Client: My target is a YozE family protein from Limosilactobacillus, possibly a single domain of it. Its sequence is: MNFNSWIKQFLNEDSPYGDLARDIQRDQDFPKNVTSWSQIENHFPNAYVTDVAQSAFEDYEASAFL

My starting design is a helical minibinder: DEEEEEIEKLEELIELFERRQKRRGRRKDRGVRRRALKTLRRTFREKIEIFEENEDSPEAREILKQAREVLDSIEEELERLQ

This is the structural model for those sequences.
Amino acid sequence: MNFNSWIKQFLNEDSPYGDLARDIQRDQDFPKNVTSWSQIENHFPNAYVTDVAQSAFEDYEASAFL
Amino acid sequence: DEEEEEIEKLEELIELFERRQKRRGRRKDRGVRRRALKTLRRTFREKIEIFEENEDSPEAREILKQAREVLDSIEEELERLQ
Repeated sequence: MNFNSWIKQFLNEDSPYGDLARDIQRDQDFPKNVTSWSQIENHFPNAYVTDVAQSAFEDYEASAFL
Repeated sequence: DEEEEEIEKLEELIELFERRQKRRGRRKDRGVRRRALKTLRRTFREKIEIFEENEDSPEAREILKQAREVLDSIEEELERLQ
């Protein structure tokens, strides 16, 4: 499973991950088939959003162990 | 064999946790910290439960002990963030 698909579970949440999921869905220039942090680390508008995204990506990595 | 593969996966998961703890001192949203810990808690709980059915060697018992210690730490931190 790639990050793009994984983040969609939060689309309807009122939370930072929900905000992120909706931002990614609206962003036509966001990389597709993301499986590594390096693919997206520079695609966020500021340090706060980047930190939220990095936490989400780490959660995605942890979920792969299930 | 399958036990050895599961030991390696659990070692990798523990390393992932340790890497995340090194980032933990940075400024972060409290809700984001709680969510990250809840994901790790769920992952460790499920992995430990599966692995307990296969603790047939000293190596398996040792890594399971380490995983349980990590889970305890996660649960303590989540309690502090309530």

Which site are we considering?

Consultant: A mostly helical surface formed by the target's C-terminal stretch, Asp51 to Leu66, and the region from Phe10 to Tyr17. All structures here are computed, and so is every verdict on whether a change strengthens, weakens or maintains binding. The starting design has no reliable predicted placement on the target.

Client: Then its residues have no known partners. With L13N+R20H+T43M, spanning the binder's first and second helices, does it become less sticky?

Consultant: Yes, it is predicted to be less sticky. Its placement remains uncertain, so contacts cannot explain why.

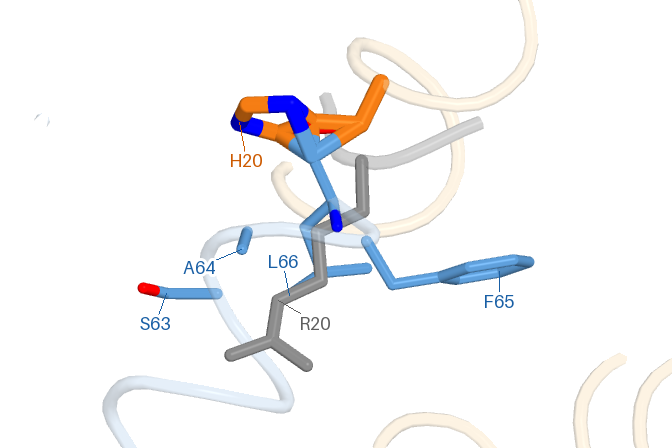
R20H near target Ser63 to Leu66, with the old binder overlaid on the new pose, the old side chain gray, the new one orange and target residues blue. Throughout, dashed lines are the polar contacts of just the one model drawn; some don't hold up in repeat predictions, and the text doesn't count them.

Client: Does L13R+E46I, again one change in each of those helices, compromise recognition?

Consultant: Yes, predicted recognition suffers, and there is still no trustworthy pose to interpret.

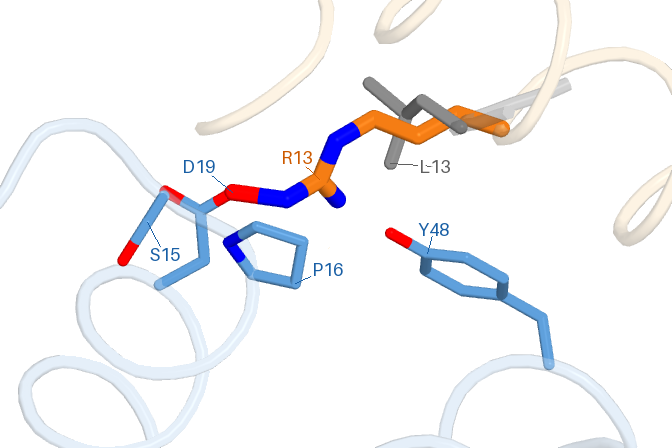
L13R near target Ser15, Pro16, Asp19 and Tyr48, with the old binder overlaid.

Client: Would L13R+R26K+R35I, in the same helices, help or hurt?

Consultant: Hurt, by prediction, with the pose unresolved. Every variant replacing binder Leu13 with a polar residue has lost ground, although always alongside other changes.

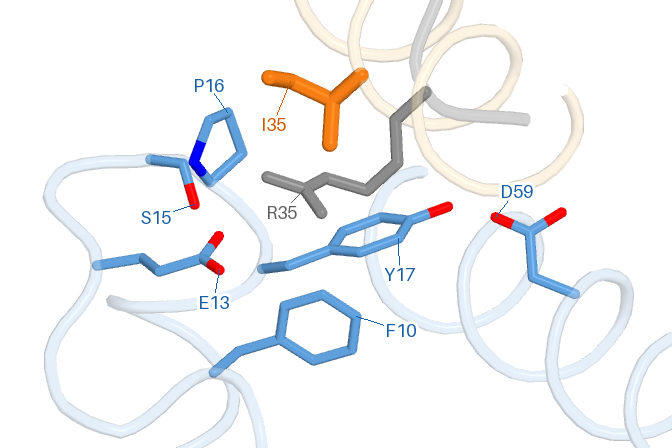
R35I near target Phe10, Glu13, Tyr17 and Asp59.

Client: Is the binder less sticky with L16Q+R20H+R23G, all in its first helix?

Consultant: Yes, the model has it less sticky. Glycine can destabilize a helix, but without a dependable pose that is only a guess.

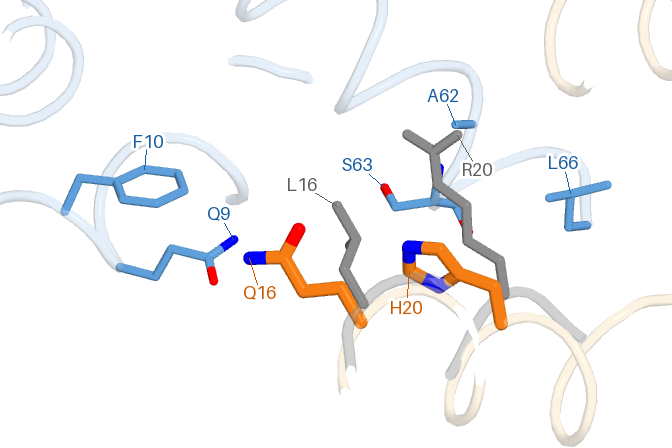
R20H and L16Q near target Phe10, Ala62 and Leu66, with the old binder overlaid.

Client: Does L16Y+L46's counterpart in the second helix matter, that is, does L16Y+E46L compromise recognition?

Consultant: Yes, computed recognition declines, with no settled contacts to explain it. The starting sequence remains the best design so far.

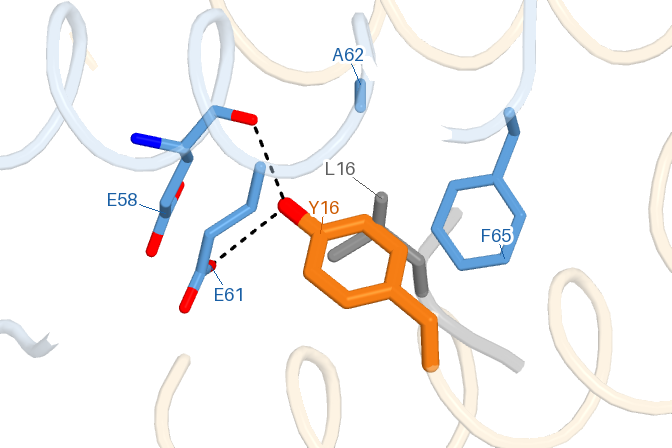
L16Y near target Glu58, Glu61, Ala62 and Phe65.

Client: Would R20V+A36S+E46K, one change in the first helix and two in the second, help or hurt?

Consultant: It is predicted to help greatly, and a confident pose appears. Binder Val20 rests against target Glu58, Ser36 hydrogen-bonds to target Asp59, and Lys46 lies against target Leu66. Exchanging a negative charge for a positive one plausibly suits this acidic surface, though no change can be credited alone. All three carry forward in the best design so far.

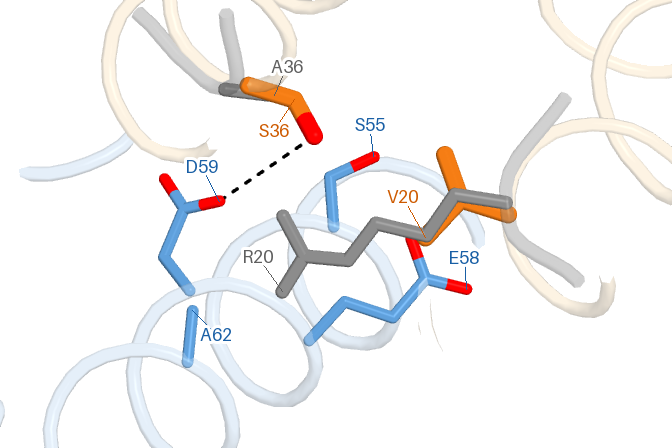
R20V and A36S near target Ser55, Glu58, Asp59 and Ala62.

Client: On that design, consider R26K+V32L+R35H. Binder Arg26 grazes target Asp51. In the second helix, Val32 sits against target Pro16, while Arg35 lies on target Tyr17 and forms a salt bridge with Glu13. Is the variant less sticky?

Consultant: Yes, far less in the prediction. Lys26 has no stable partner, and Leu32 moves to target Tyr17 and Val52. His35 keeps Tyr17 and hydrogen-bonds to target Asp59, but the salt bridge disappears. Histidine, shorter and mostly uncharged, may be a poor substitute here.

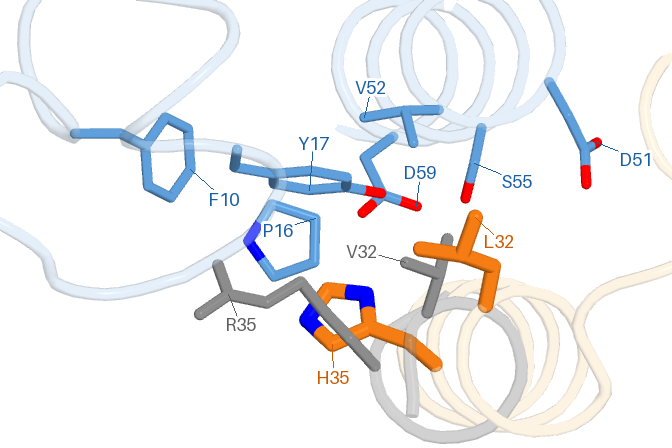
V32L and R35H near target Pro16, Tyr17, Val52 and Asp59.

Client: Binder Lys9, in the first helix, brushes target Phe65, and Thr43, in the second, rests on target Leu66. Does K9R+T43A compromise recognition?

Consultant: No, predicted recognition improves. Arg9 lies against Phe65 and hydrogen-bonds to the backbone of target Ala64, while Ala43 makes only light contact. Binder Arg42 now meets Leu66, and Lys46 bonds to its backbone. A few contacts fade elsewhere, but the longer arginine and smaller alanine may together fit the target's tail better. Both join the best design so far.

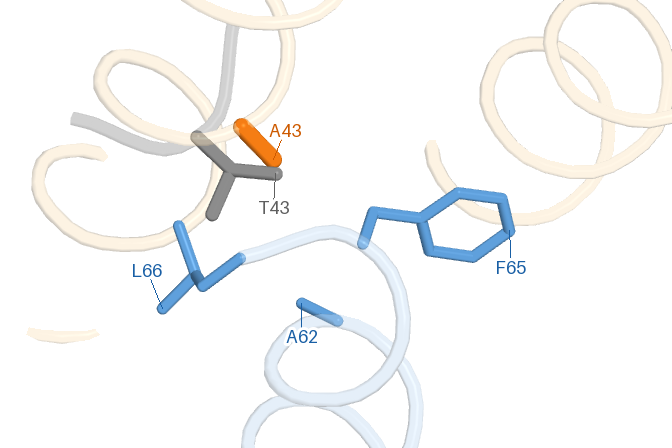
T43A near target Ala62, Phe65 and Leu66.

Client: Binder Leu16 nestles against target Glu58, Glu61 and Ala62. Lys28, in the binder's loop, touches target Asp51 and hydrogen-bonds to Ser55. Would L16F+K28S help or hurt?

Consultant: The prediction is that it hurts badly. Phe16 keeps those partners and adds target Phe65, but binder Arg19 loses its salt bridge with Glu61, and Ser28 hardly reaches Asp51. The ring may crowd its neighbors while the loop loses a useful positive charge.

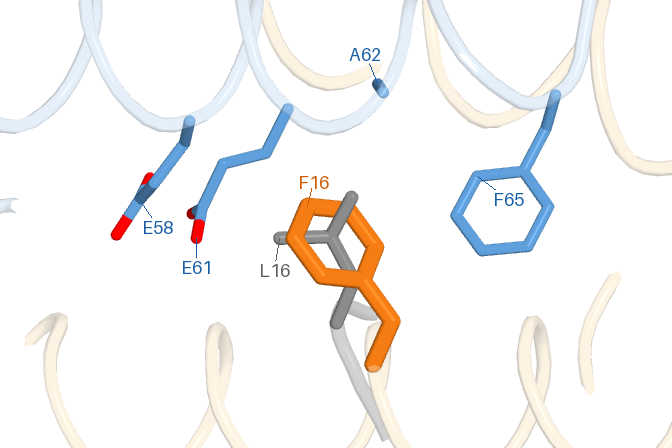
L16F near target Glu58, Glu61, Ala62 and Phe65.

Client: Binder Arg27, in the loop, skims target Asp51. Thr39, in the second helix, lightly touches target Asp59, Ala62 and Leu66, and Arg80, in the third, has no steady partner. Is R27E+T39I+R80A less sticky?

Consultant: No, it is modelled as about equally sticky, and is not kept. Ile39 settles against Asp59 and Ala62, while Glu27 and Ala80 make no lasting contact. Better packing may be offset by added negative charge facing an acidic target.

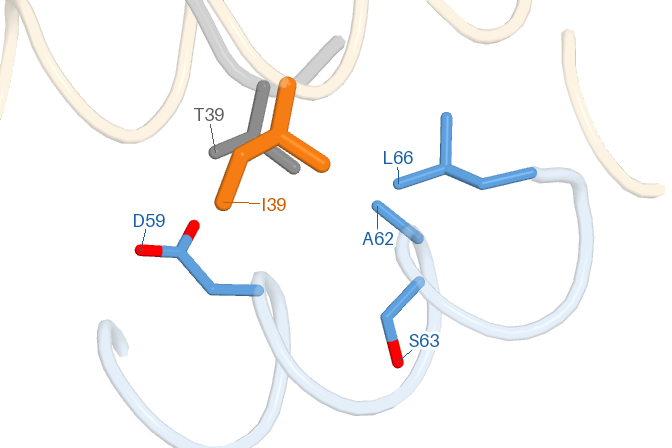
T39I near target Asp59, Ala62, Ser63 and Leu66.

Client: Binder Arg23, in the first helix, forms salt bridges with target Asp51 and Glu58, lies against Gln54 and hydrogen-bonds to Ser55. Arg35 still engages target Glu13 and Tyr17. Does R23I+R35A compromise recognition?

Consultant: Yes, severely, according to the prediction. Ile23 makes only glancing contacts, and Ala35 keeps just Tyr17. The binder shifts, forming some new contacts but pulling Leu13 off target Phe65 and Leu16 off Glu58 and Glu61. The arginines' salt bridges probably help hold it in register.

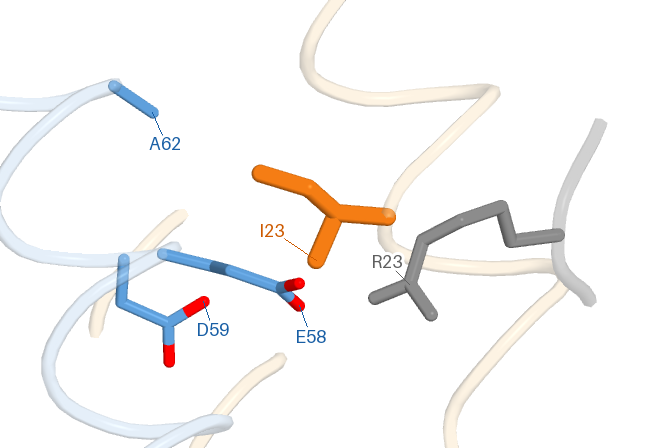
R23I near target Glu58, Asp59 and Ala62, with the old binder overlaid.

Client: In the binder's second helix, Ser36 hydrogen-bonds to target Tyr17 and Asp59, and Lys47 just reaches target Phe65. Would S36R+K47G help or hurt?

Consultant: It is expected to hurt a great deal. Arg36 contacts target Ser55 and Asp59 and forms a salt bridge with Glu58, but serine's hydrogen bonds are gone and binder Leu16 leaves Glu58. Gly47 has no stable contact. Arginine may be too bulky here despite its charge, and glycine may loosen the helix.

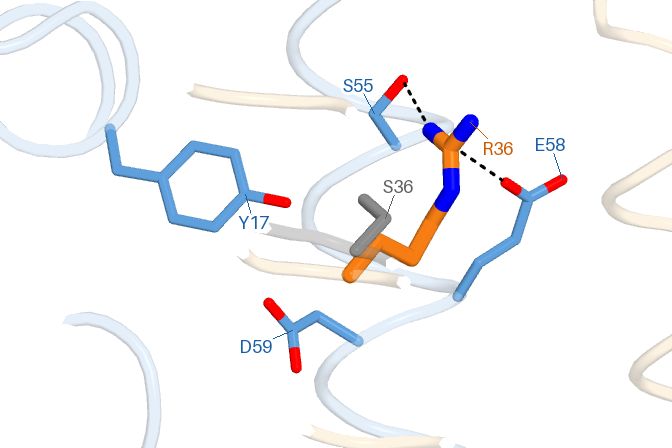
S36R near target Tyr17, Ser55, Glu58 and Asp59.

Client: What about R23T+D29E? Binder Arg23 has the network you described, and Asp29, in the loop, grazes target Pro16. Is this one less sticky?

Consultant: Yes, predicted stickiness falls sharply. Thr23 manages only a hydrogen bond to target Glu58, Glu29 touches target Tyr48, and binder Leu16 again slips off Glu58. Threonine has neither the reach nor the charge to link two acids, which likely contributes.

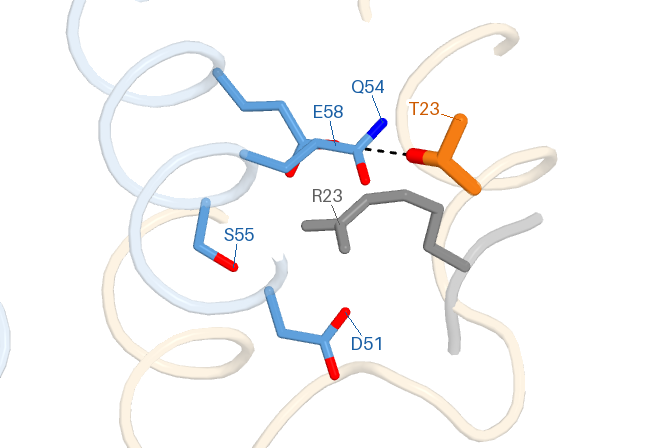
R23T near target Asp51, Gln54, Ser55 and Glu58.

Client: Binder Val20 rests on target Glu58, and Arg42 on target Leu66. Does V20L+R42I compromise recognition?

Consultant: Yes, modelled recognition is much poorer. Leu20 scarcely meets Glu58, Ile42 still touches Leu66, and binder Glu12 loses target Phe65. These modest differences do not fully explain so large a drop, though losing a positive charge may matter.

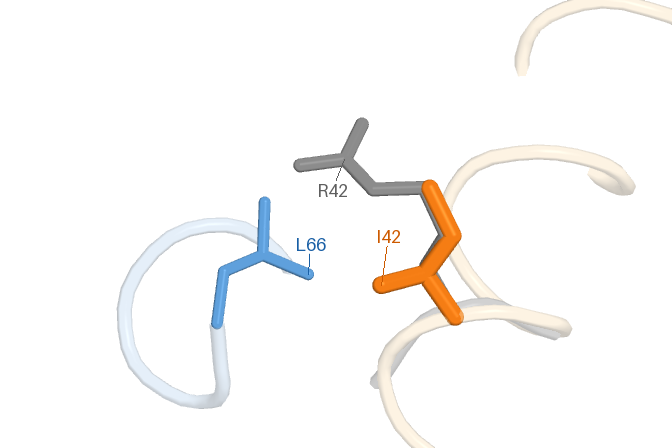
R42I beside target Leu66.

Client: Binder Arg27 skims target Asp51, and Leu40, in the second helix, skims target Ala62. Would R27Y+L40F help or hurt?

Consultant: Neither, really, as predicted, so it is not carried forward. Tyr27 lies on target Ser55 and hydrogen-bonds to Glu58, and Phe40 presses against Ala62. Binder Leu16 loses Glu58, however, so the rings may simply trade one contact for another.

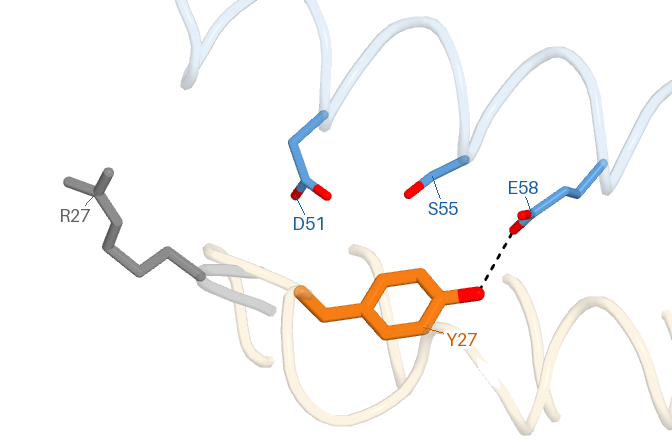
R27Y near target Asp51, Ser55 and Glu58, with the old binder overlaid.

Client: Binder Arg27 and Thr39 still have only their light contacts, with target Asp51 and with Asp59, Ala62 and Leu66 respectively. Is R27Q+T39L less sticky?

Consultant: No, it is predicted to be stickier. Gln27 hydrogen-bonds to target Ser55, and Leu39 fits against all three of threonine's partners, whereas isoleucine engaged Asp59 and Ala62. Fuller nonpolar packing and a neutral hydrogen-bonding group could both contribute. The pair enters the best design so far.

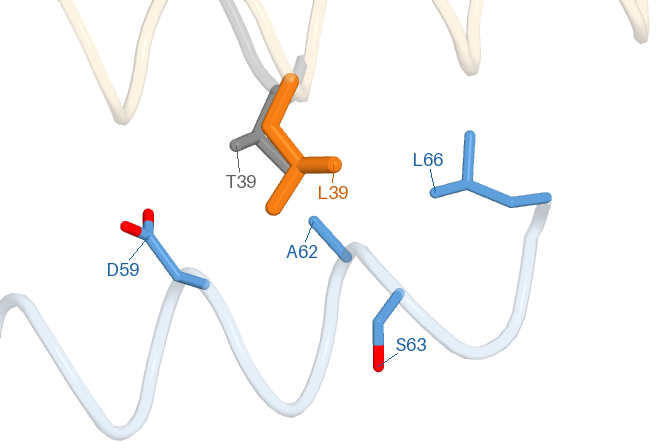
T39L near target Asp59, Ala62, Ser63 and Leu66.

Client: Binder Leu13 lies against target Phe65, and Gln27 bonds to target Ser55. Does L13V+Q27M compromise recognition?

Consultant: Yes, predicted recognition drops steeply, and the pose becomes unreliable. Valine is shorter and less suited to a helix than leucine, and methionine lacks glutamine's amide. Either could be responsible.

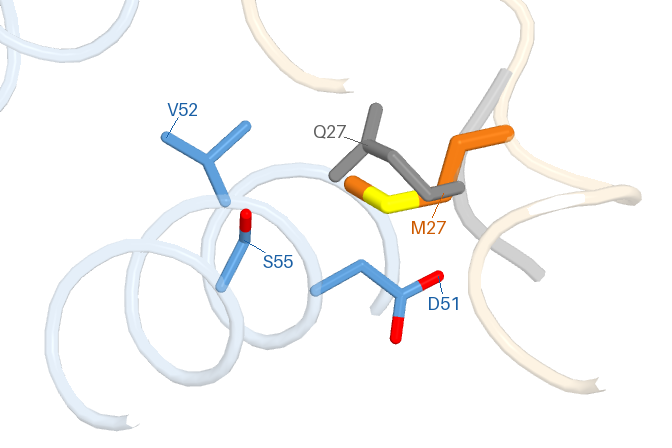
Q27M near target Asp51, Val52 and Ser55.

Client: Which design is best overall?

Consultant: The one carrying K9R+R20V+R27Q+A36S+T39L+T43A+E46K, predicted to bind far better than the start, with a confident interface: DEEEEEIERLEELIELFERVQKRRGRQKDRGVRRRSLKLLRRAFRKKIEIFEENEDSPEAREILKQAREVLDSIEEELERLQ

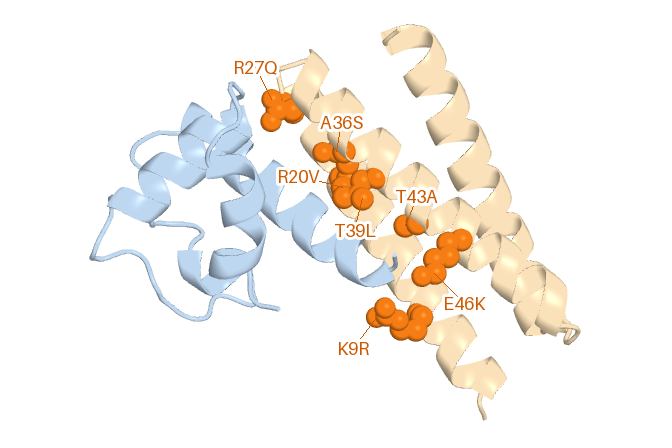
The whole final complex, with the target pale blue, the binder pale orange and side chains that differ from the start as orange spheres.

Client: What does this target want from a binder?

Consultant: The predictions favor two helices that combine nonpolar packing with well-placed positive charges. Binder Arg23 pairs with target Asp51 and Glu58, Arg19 with Glu61, and Arg35 with Glu13. Leucines at binder positions 13, 16 and 39 cover target Phe65, Ala62 and Leu66, while compact Val20 meets Glu58 and Val32 meets Pro16 and Tyr17. Small, polar Ser36 suits target Asp59, and Gln27 suits Ser55. Around the target's tail, they favor long basic side chains at binder positions 9, 42 and 46, with little bulk at 43.

They disfavor variants that remove binder Arg23 or Arg35, replace Leu13 or Leu16, enlarge Val20, Val32 or Ser36, or put glycine in a helix. Because changes always came in groups, these single-position preferences are inferences, and extra contacts alone do not guarantee better predicted binding.